# Side-chain preferences of a minibinder modelled against a PemK family protein

The site on this PemK family protein from Halobacteriales posed a mixed chemical problem. Its loops and strands presented nonpolar side chains beside exposed backbone groups, so a helical binder had to cover the former while offering hydrogen bonds to the latter.

Target sequence: MDDAAGIGRGHVLWAADPFKRAADTERPFVVLNDETHPFSGEQWIATAVSTTPRPHALEITEQNWTHGTLPQRNHAYPWAIVSPRIETIEYVIGSVTNRFVDELVTEVGSYIGLDE

Starting minibinder, 76 residues: NLTEEELEKMVEDFESKKEEYAKQGFSENALESLQFIFNFYVNKIVKERDDPEAVEEIKDKLAKALEKVAKAFANQ

This is the structural model for those sequences.
């Protein structure tokens, strides 16, 4: 279910990278949370996405997209957790399957002390 | 300054661009991404409809975003 900003679980955001200082450092992020987020519509929980493959990154394959895509092969980084605020989001470029997000959340959980 | 006619014109212009991109070989998923971007910015424009400077700024961002993303899809 999308929130008041039209953003929901599995949406792929184009947004400012919180680890970089520059106005031209936007990158993709996969939204993990649903509307139960205490600040739904204003903040999200997401992971960074990159064209660079790395160990333990989850490749986003053609079958993982429910709508839209990215121009290049991309990978979600389960260790790169961010909390984007509405001000940093440029737009939504697409969405991925609930199955992909479930797998991604499982990997995120393993890195923050949740055994699954 | 945002009227129903202006919104309809924006939609018509975008649909024309989508047809051009389809002829260039853009996949349906690539066209959906462009549609997502368009819808996201149009929603912002509607919310800011009473602020002409904000609307113009958002229109410029929309144009830049569509151009950048379409170029990236064309180059792969």

Every structure and binding outcome described here was computed rather than measured.

In the starting model, binder helix 2 lay across the target's His67–Thr69 loop segment and its Glu90–Gly94 strand, while helix 3 met target Tyr91 and Thr69–Pro71. Each variant was compared with the parent sequence, meaning the best design up to that point. Mutated positions always belong to the binder.

## 1. Lysine 17 to leucine

With lysine 17 changed to leucine, predicted affinity stayed about the same. Neither side chain at this helix 1 position made steady contact with the target, so removing the charge left the interface chemistry untouched. The parent sequence was kept.

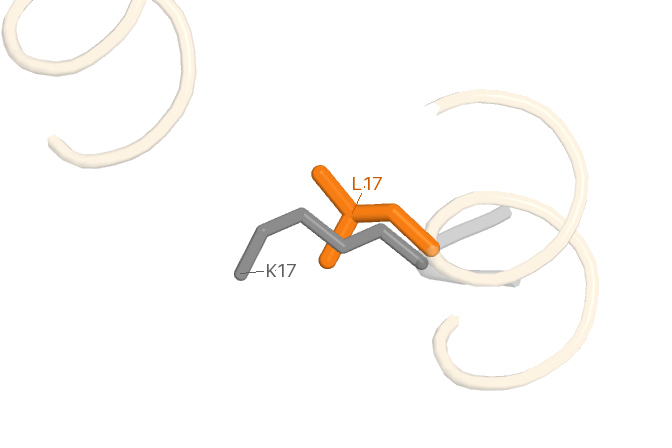
Lysine 17 to leucine, with the old side chain gray and the new one orange; target residues, blue in these close-ups, are too distant to appear. Only one of the repeated predictions is pictured each time, with dashes for its possible hydrogen bonds; the text goes by what most predictions agree on, which may be fewer bonds.

## 2. Alanine 72 to valine

Alanine 72 to valine was a probable impairment and was not kept. Both residues, in helix 3, rested against target Pro71. However, binder Asn29 lost its hydrogen bond to the target Gly68 backbone, and binder Phe73 lost contact with target Leu70. The branched valine may have nudged the binder away from this loop.

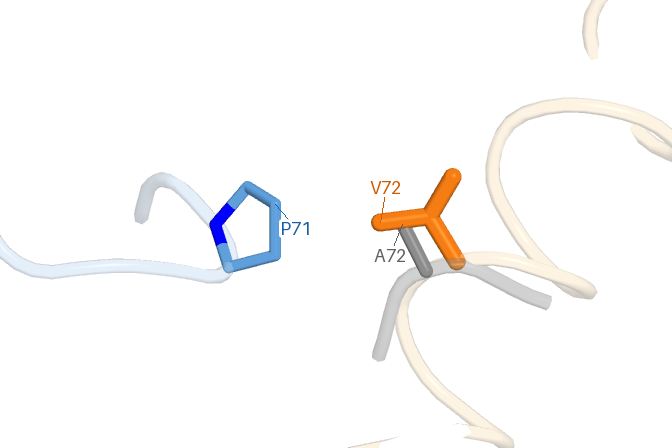
Alanine 72 to valine, beside target Pro71.

## 3. Glutamate 56 to lysine

Upon mutation of glutamate 56 to lysine, the complex was predicted to form about as readily. This helix 3 position had no lasting target contact with either charge, which probably explains the indifference. The parent sequence stood.

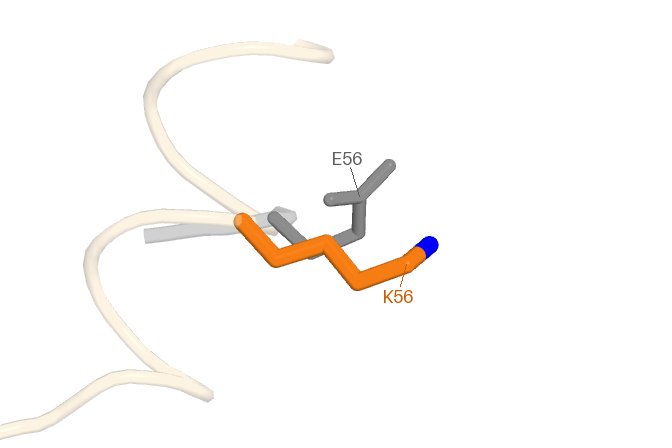
Glutamate 56 to lysine, with no target residue near enough to draw.

## 4. Phenylalanine 73 to lysine

With phenylalanine 73 changed to lysine, expected affinity fell sharply, and the variant was dropped. The helix 3 ring had covered target Thr69, Leu70 and Pro71, whereas the variant could not be placed reliably on the target. A flexible, charged chain was presumably a poor cover for this largely nonpolar patch.

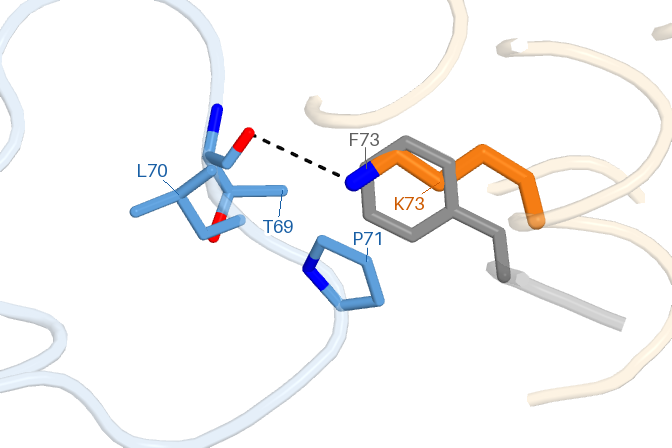
Phenylalanine 73 to lysine, with target Thr69, Leu70 and Pro71.

## 5. Phenylalanine 40 to tryptophan

Phenylalanine 40 to tryptophan made little predicted difference. The original helix 2 ring lay against target Ile7, Glu90, Tyr91 and Val92. Tryptophan preserved these contacts, reached target Ile89 and hydrogen-bonded to the Glu90 backbone. The site evidently had room for a larger aromatic group, but the added contacts brought no clear gain, and phenylalanine was retained.

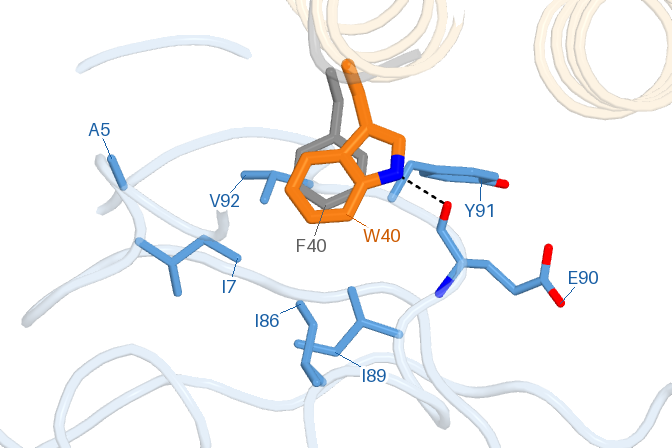
Phenylalanine 40 to tryptophan, with target residues including Ile7 and Ile89–Val92.

## 6. Tyrosine 41 to arginine

Upon mutation of tyrosine 41 to arginine, the modelled complex formed about as readily. Both helix 2 residues hydrogen-bonded to the target Glu90 backbone. Arginine gave up tyrosine's contact with target Tyr91 and formed a salt bridge with Glu90, apparently an even trade. The mutation was not adopted.

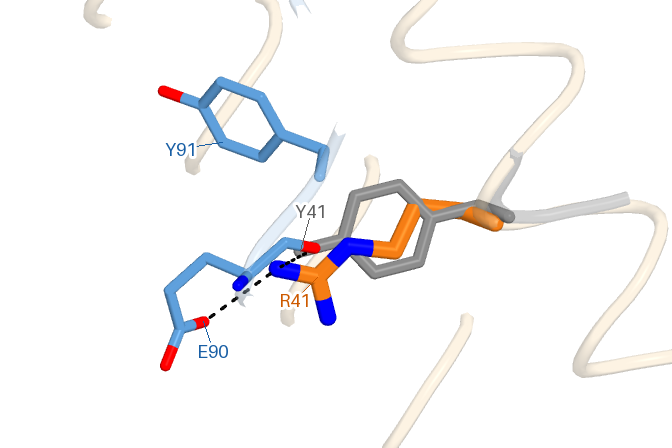
Tyrosine 41 to arginine, near target Glu90 and Tyr91.

## 7. Serine 33 to methionine

With serine 33 changed to methionine, predicted affinity dropped steeply. From helix 2, serine had hydrogen-bonded to the backbones of target Thr69 and Ile93 and nestled against Ile93, bridging loop and strand. Methionine lacks the hydroxyl and probably needed more room than was available. The variant had no dependable binding arrangement and was discarded.

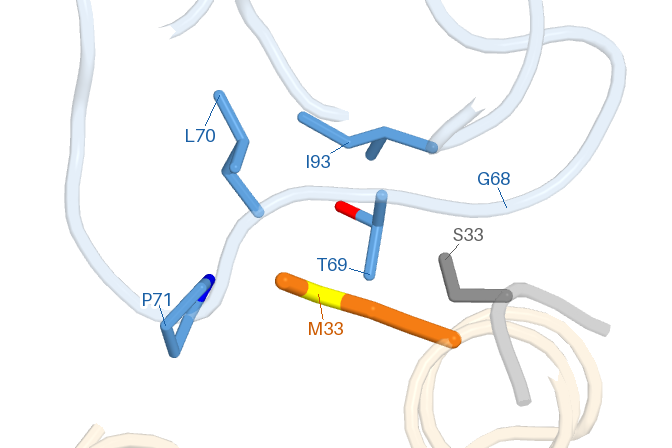
Serine 33 to methionine, with target Gly68–Pro71 and Ile93.

## 8. Serine 33 to glutamine and phenylalanine 73 to tyrosine

Serine 33 to glutamine with phenylalanine 73 to tyrosine was a probable severe impairment and was not kept. The variant's placement was uncertain. Glutamine, though polar, may have been too long to bridge target Thr69 and Ile93, while tyrosine added a hydroxyl to the ring that had covered target Thr69–Pro71. Their effects could not be separated.

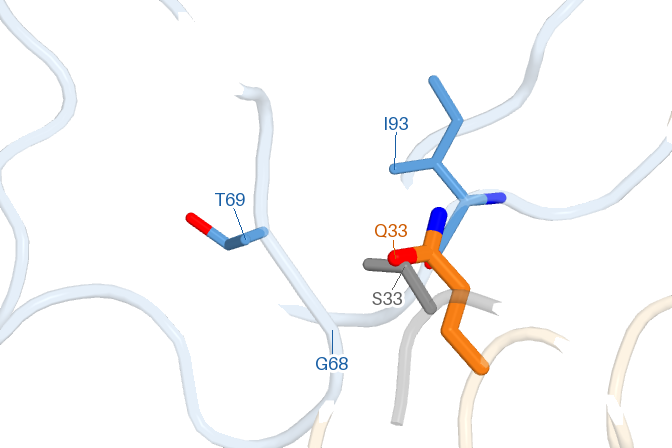
Serine 33 to glutamine, with target Gly68, Thr69 and Ile93.

## 9. Phenylalanine 73 to tryptophan

Upon mutation of phenylalanine 73 to tryptophan, the complex was predicted to form far less readily. Tryptophan still met target Thr69, Leu70 and Pro71, so the contacts did not explain the loss, although the larger ring may have fitted awkwardly. Phenylalanine remained.

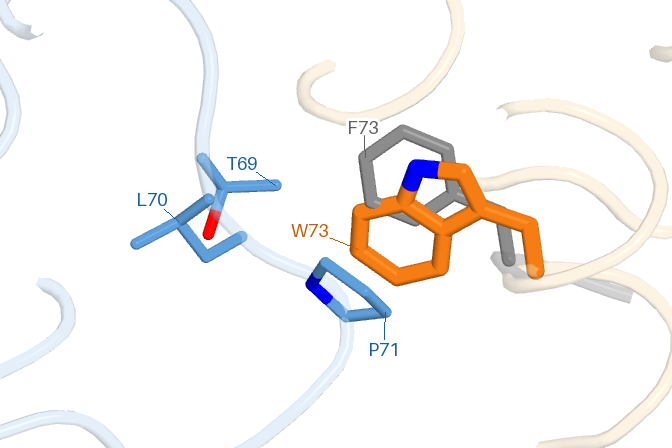
Phenylalanine 73 to tryptophan, against target Thr69–Pro71.

## 10. Phenylalanine 73 to tryptophan and glutamine 76 to leucine

With phenylalanine 73 changed to tryptophan and glutamine 76 to leucine, computed binding was much weaker. Tryptophan again met target Thr69–Pro71, and the terminal leucine touched Pro71 as glutamine had. Elsewhere, binder Asn29 lost its hydrogen bond to target Gly68, and binder Glu32 lost contact with target His67. Leucine did not offset the cost seen with tryptophan alone, and neither was retained.

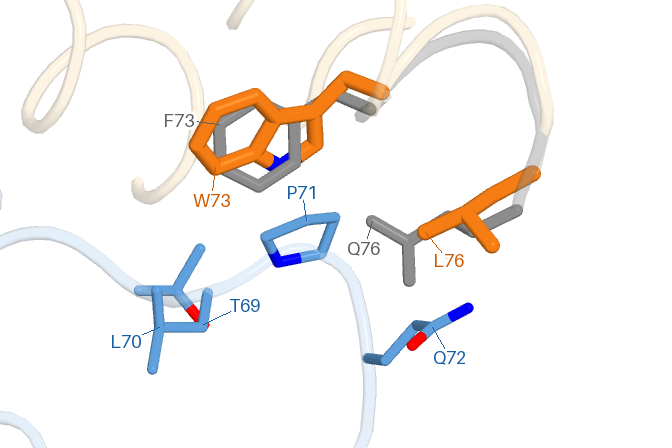
Phenylalanine 73 to tryptophan and glutamine 76 to leucine, with target Thr69–Gln72.

## 11. Isoleucine 37 to tyrosine and lysine 47 to valine

Isoleucine 37 to tyrosine with lysine 47 to valine, both in helix 2, was a probable major setback and was set aside. Isoleucine had leaned on target Tyr91, whereas lysine had only grazed target Ala4. No trustworthy complex emerged. Crowding at position 37 was a plausible cause, but neither mutation was tested alone.

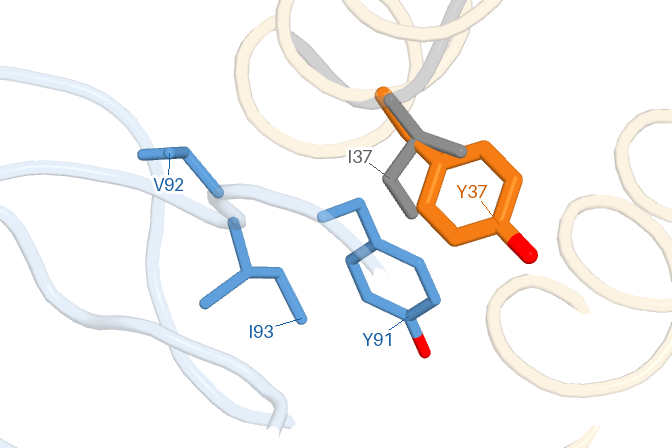
Isoleucine 37 to tyrosine, laid onto the parent's pose beside target Tyr91–Ile93.

## 12. Phenylalanine 40 to leucine and phenylalanine 73 to alanine

Upon mutation of phenylalanine 40 to leucine and phenylalanine 73 to alanine, the modelled complex formed far less readily, with no well-defined orientation. One ring had covered target Ile7 and Glu90–Val92, the other Thr69–Pro71. Shrinking both probably sacrificed buried nonpolar surface, though the share of each was unknown. The parent sequence was kept.

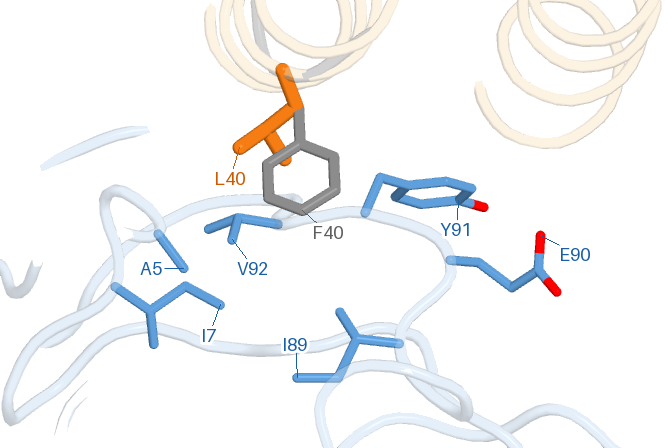
Phenylalanine 40 to leucine, laid onto the parent's pose near target Ile7 and Ile89–Val92.

## 13. Glutamate 32 to lysine

With glutamate 32 changed to lysine, expected affinity decreased greatly. In helix 2, glutamate had lain against target His67 and hydrogen-bonded to the Gly68 backbone, while lysine only brushed these residues. A carboxylate can accept a hydrogen bond from a backbone NH and lysine's ammonium group cannot, which may explain the loss. Glutamate was retained.

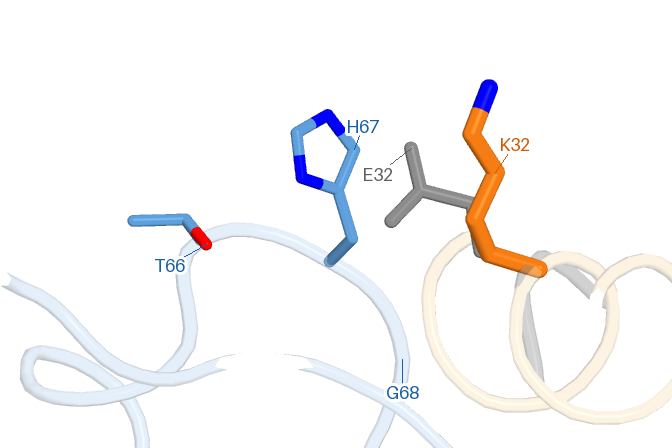
Glutamate 32 to lysine, beside target Thr66, His67 and Gly68.

## 14. Tyrosine 41 to lysine and lysine 44 to arginine

Tyrosine 41 to lysine with lysine 44 to arginine was a probable improvement, and the variant became the parent sequence. Lys41 kept the hydrogen bond to the target Glu90 backbone and exchanged the Tyr91 contact for a salt bridge with Glu90. Further along helix 2, Lys44 had skimmed target Ile89 and Glu90, and Arg44 skimmed only Ile89. Binder Phe40 lost contact with target Ile7.

Charge pairing may have helped, but arginine 41 had made the same interactions without benefit. Neither mutation could be credited alone.

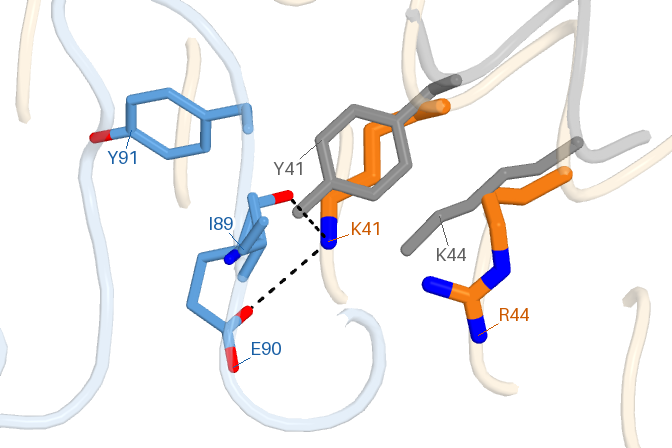
Tyrosine 41 to lysine and lysine 44 to arginine, with target Ile89, Glu90 and Tyr91.

## 15. Alanine 30 to glutamine

Upon mutation of alanine 30 to glutamine, the complex was predicted to form more readily. Both helix 2 residues made only marginal contact with target Thr69, so the contacts did not account for the gain. Gln30 joined Lys41 and Arg44 in the parent sequence.

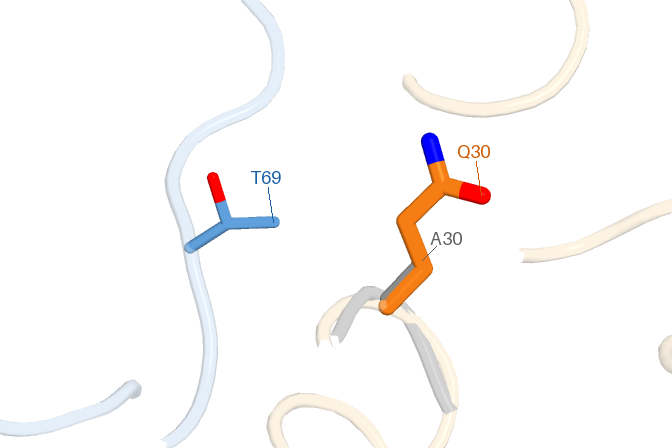
Alanine 30 to glutamine, near target Thr69.

## 16. Valine 11 to threonine and phenylalanine 38 to histidine

With valine 11 changed to threonine and phenylalanine 38 to histidine, predicted affinity fell heavily, and the binder's position became uncertain. Neither original residue, in helices 1 and 2 respectively, had steadily touched the target. The more polar replacements may instead have weakened the binder's own hydrophobic core. Both were discarded.

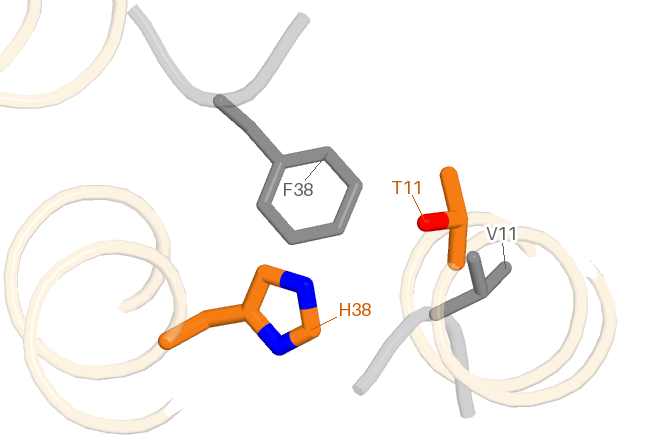
Valine 11 to threonine and phenylalanine 38 to histidine, laid onto the parent's pose with no target residue close enough to draw.

## 17. Lysine 41 to asparagine and phenylalanine 73 to valine

Lysine 41 to asparagine with phenylalanine 73 to valine was a probable large impairment and was not adopted. The short, neutral asparagine lost the salt bridge and backbone hydrogen bond to target Glu90, only glancing off Glu90 and Tyr91. Valine reached target Pro71 but no longer Thr69 or Leu70. Either loss could have contributed.

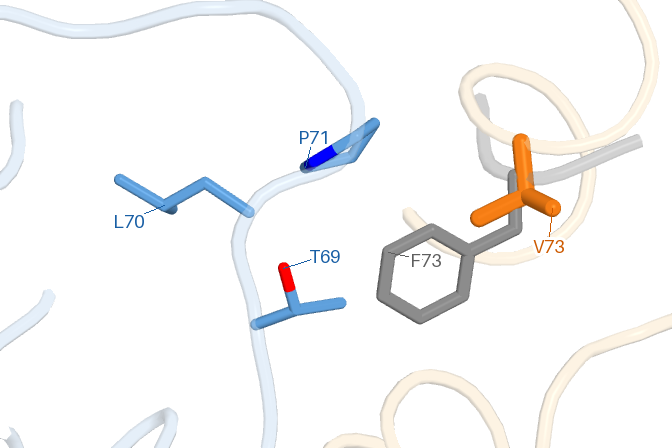
Phenylalanine 73 to valine, with target Thr69, Leu70 and Pro71.

## 18. Serine 33 to tyrosine

Upon mutation of serine 33 to tyrosine, the complex was expected to form much less readily, and no reliable arrangement was found. Tyrosine has a hydroxyl, but its bulky ring probably could not fit where serine bridged target Thr69 and Ile93. Serine was retained.

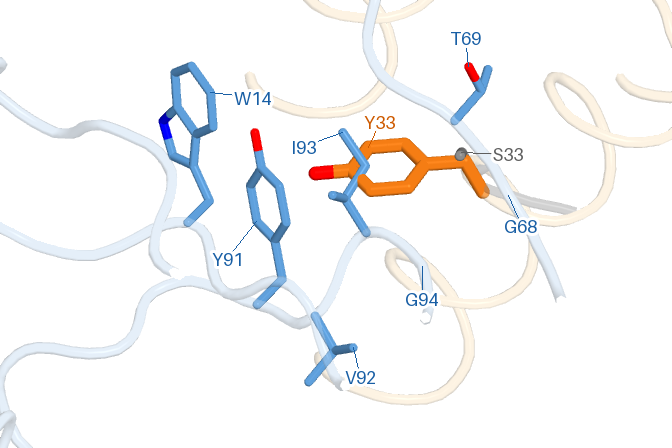
Serine 33 to tyrosine, laid onto the parent's pose among target residues including Gly68, Thr69 and Tyr91–Gly94.

## Final design and preferences of the site

The best design was variant 15, combining alanine 30 to glutamine, tyrosine 41 to lysine and lysine 44 to arginine. It was predicted to bind far better than the starting design, with a confidently modelled interface.

Final sequence: NLTEEELEKMVEDFESKKEEYAKQGFSENQLESLQFIFNFKVNRIVKERDDPEAVEEIKDKLAKALEKVAKAFANQ

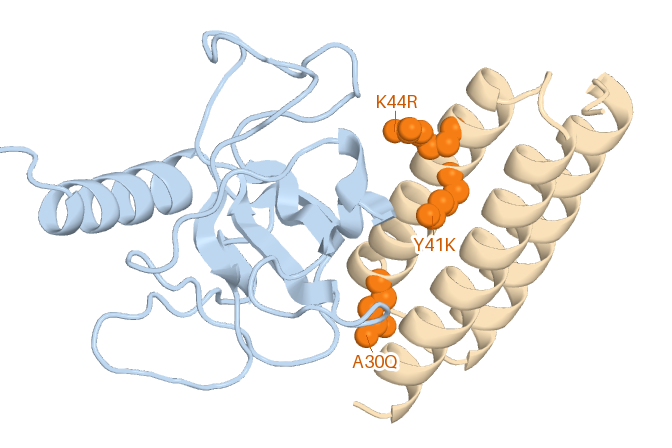
The final complex, with the target pale blue, the binder pale orange and the side chains that differ from the start as orange spheres.

Along the target's loop, the predictions favored polar partners for the backbone: a small hydroxyl at binder Ser33 for Thr69 and the neighbouring strand's Ile93, and a carboxylate at binder Glu32 for Gly68. Binder Asn29 also hydrogen-bonded to Gly68, and binder Gln76 to Pro71. Over target Thr69–Pro71, phenylalanine was preferred at position 73, with a small alanine at 72.

Along the strand, an aromatic residue at position 40 suited target Ile89–Val92, with phenylalanine and tryptophan comparable. Binder Phe36 covered target His67 and Val92–Gly94, and binder Ile37 and Ala65 met target Tyr91, although none was varied alone. Near target Glu90, the predictions favored Lys41 together with Arg44, and at the interface's edge they favored Gln30.

The predictions argued against larger residues at 33 or 72, lysine at 32, and both lysine and tryptophan at 73. Every other replacement of Phe73 also fared badly, though only alongside a second mutation, and the paired polar mutations at 11 and 38 cautioned against disturbing nonpolar residues even away from the target.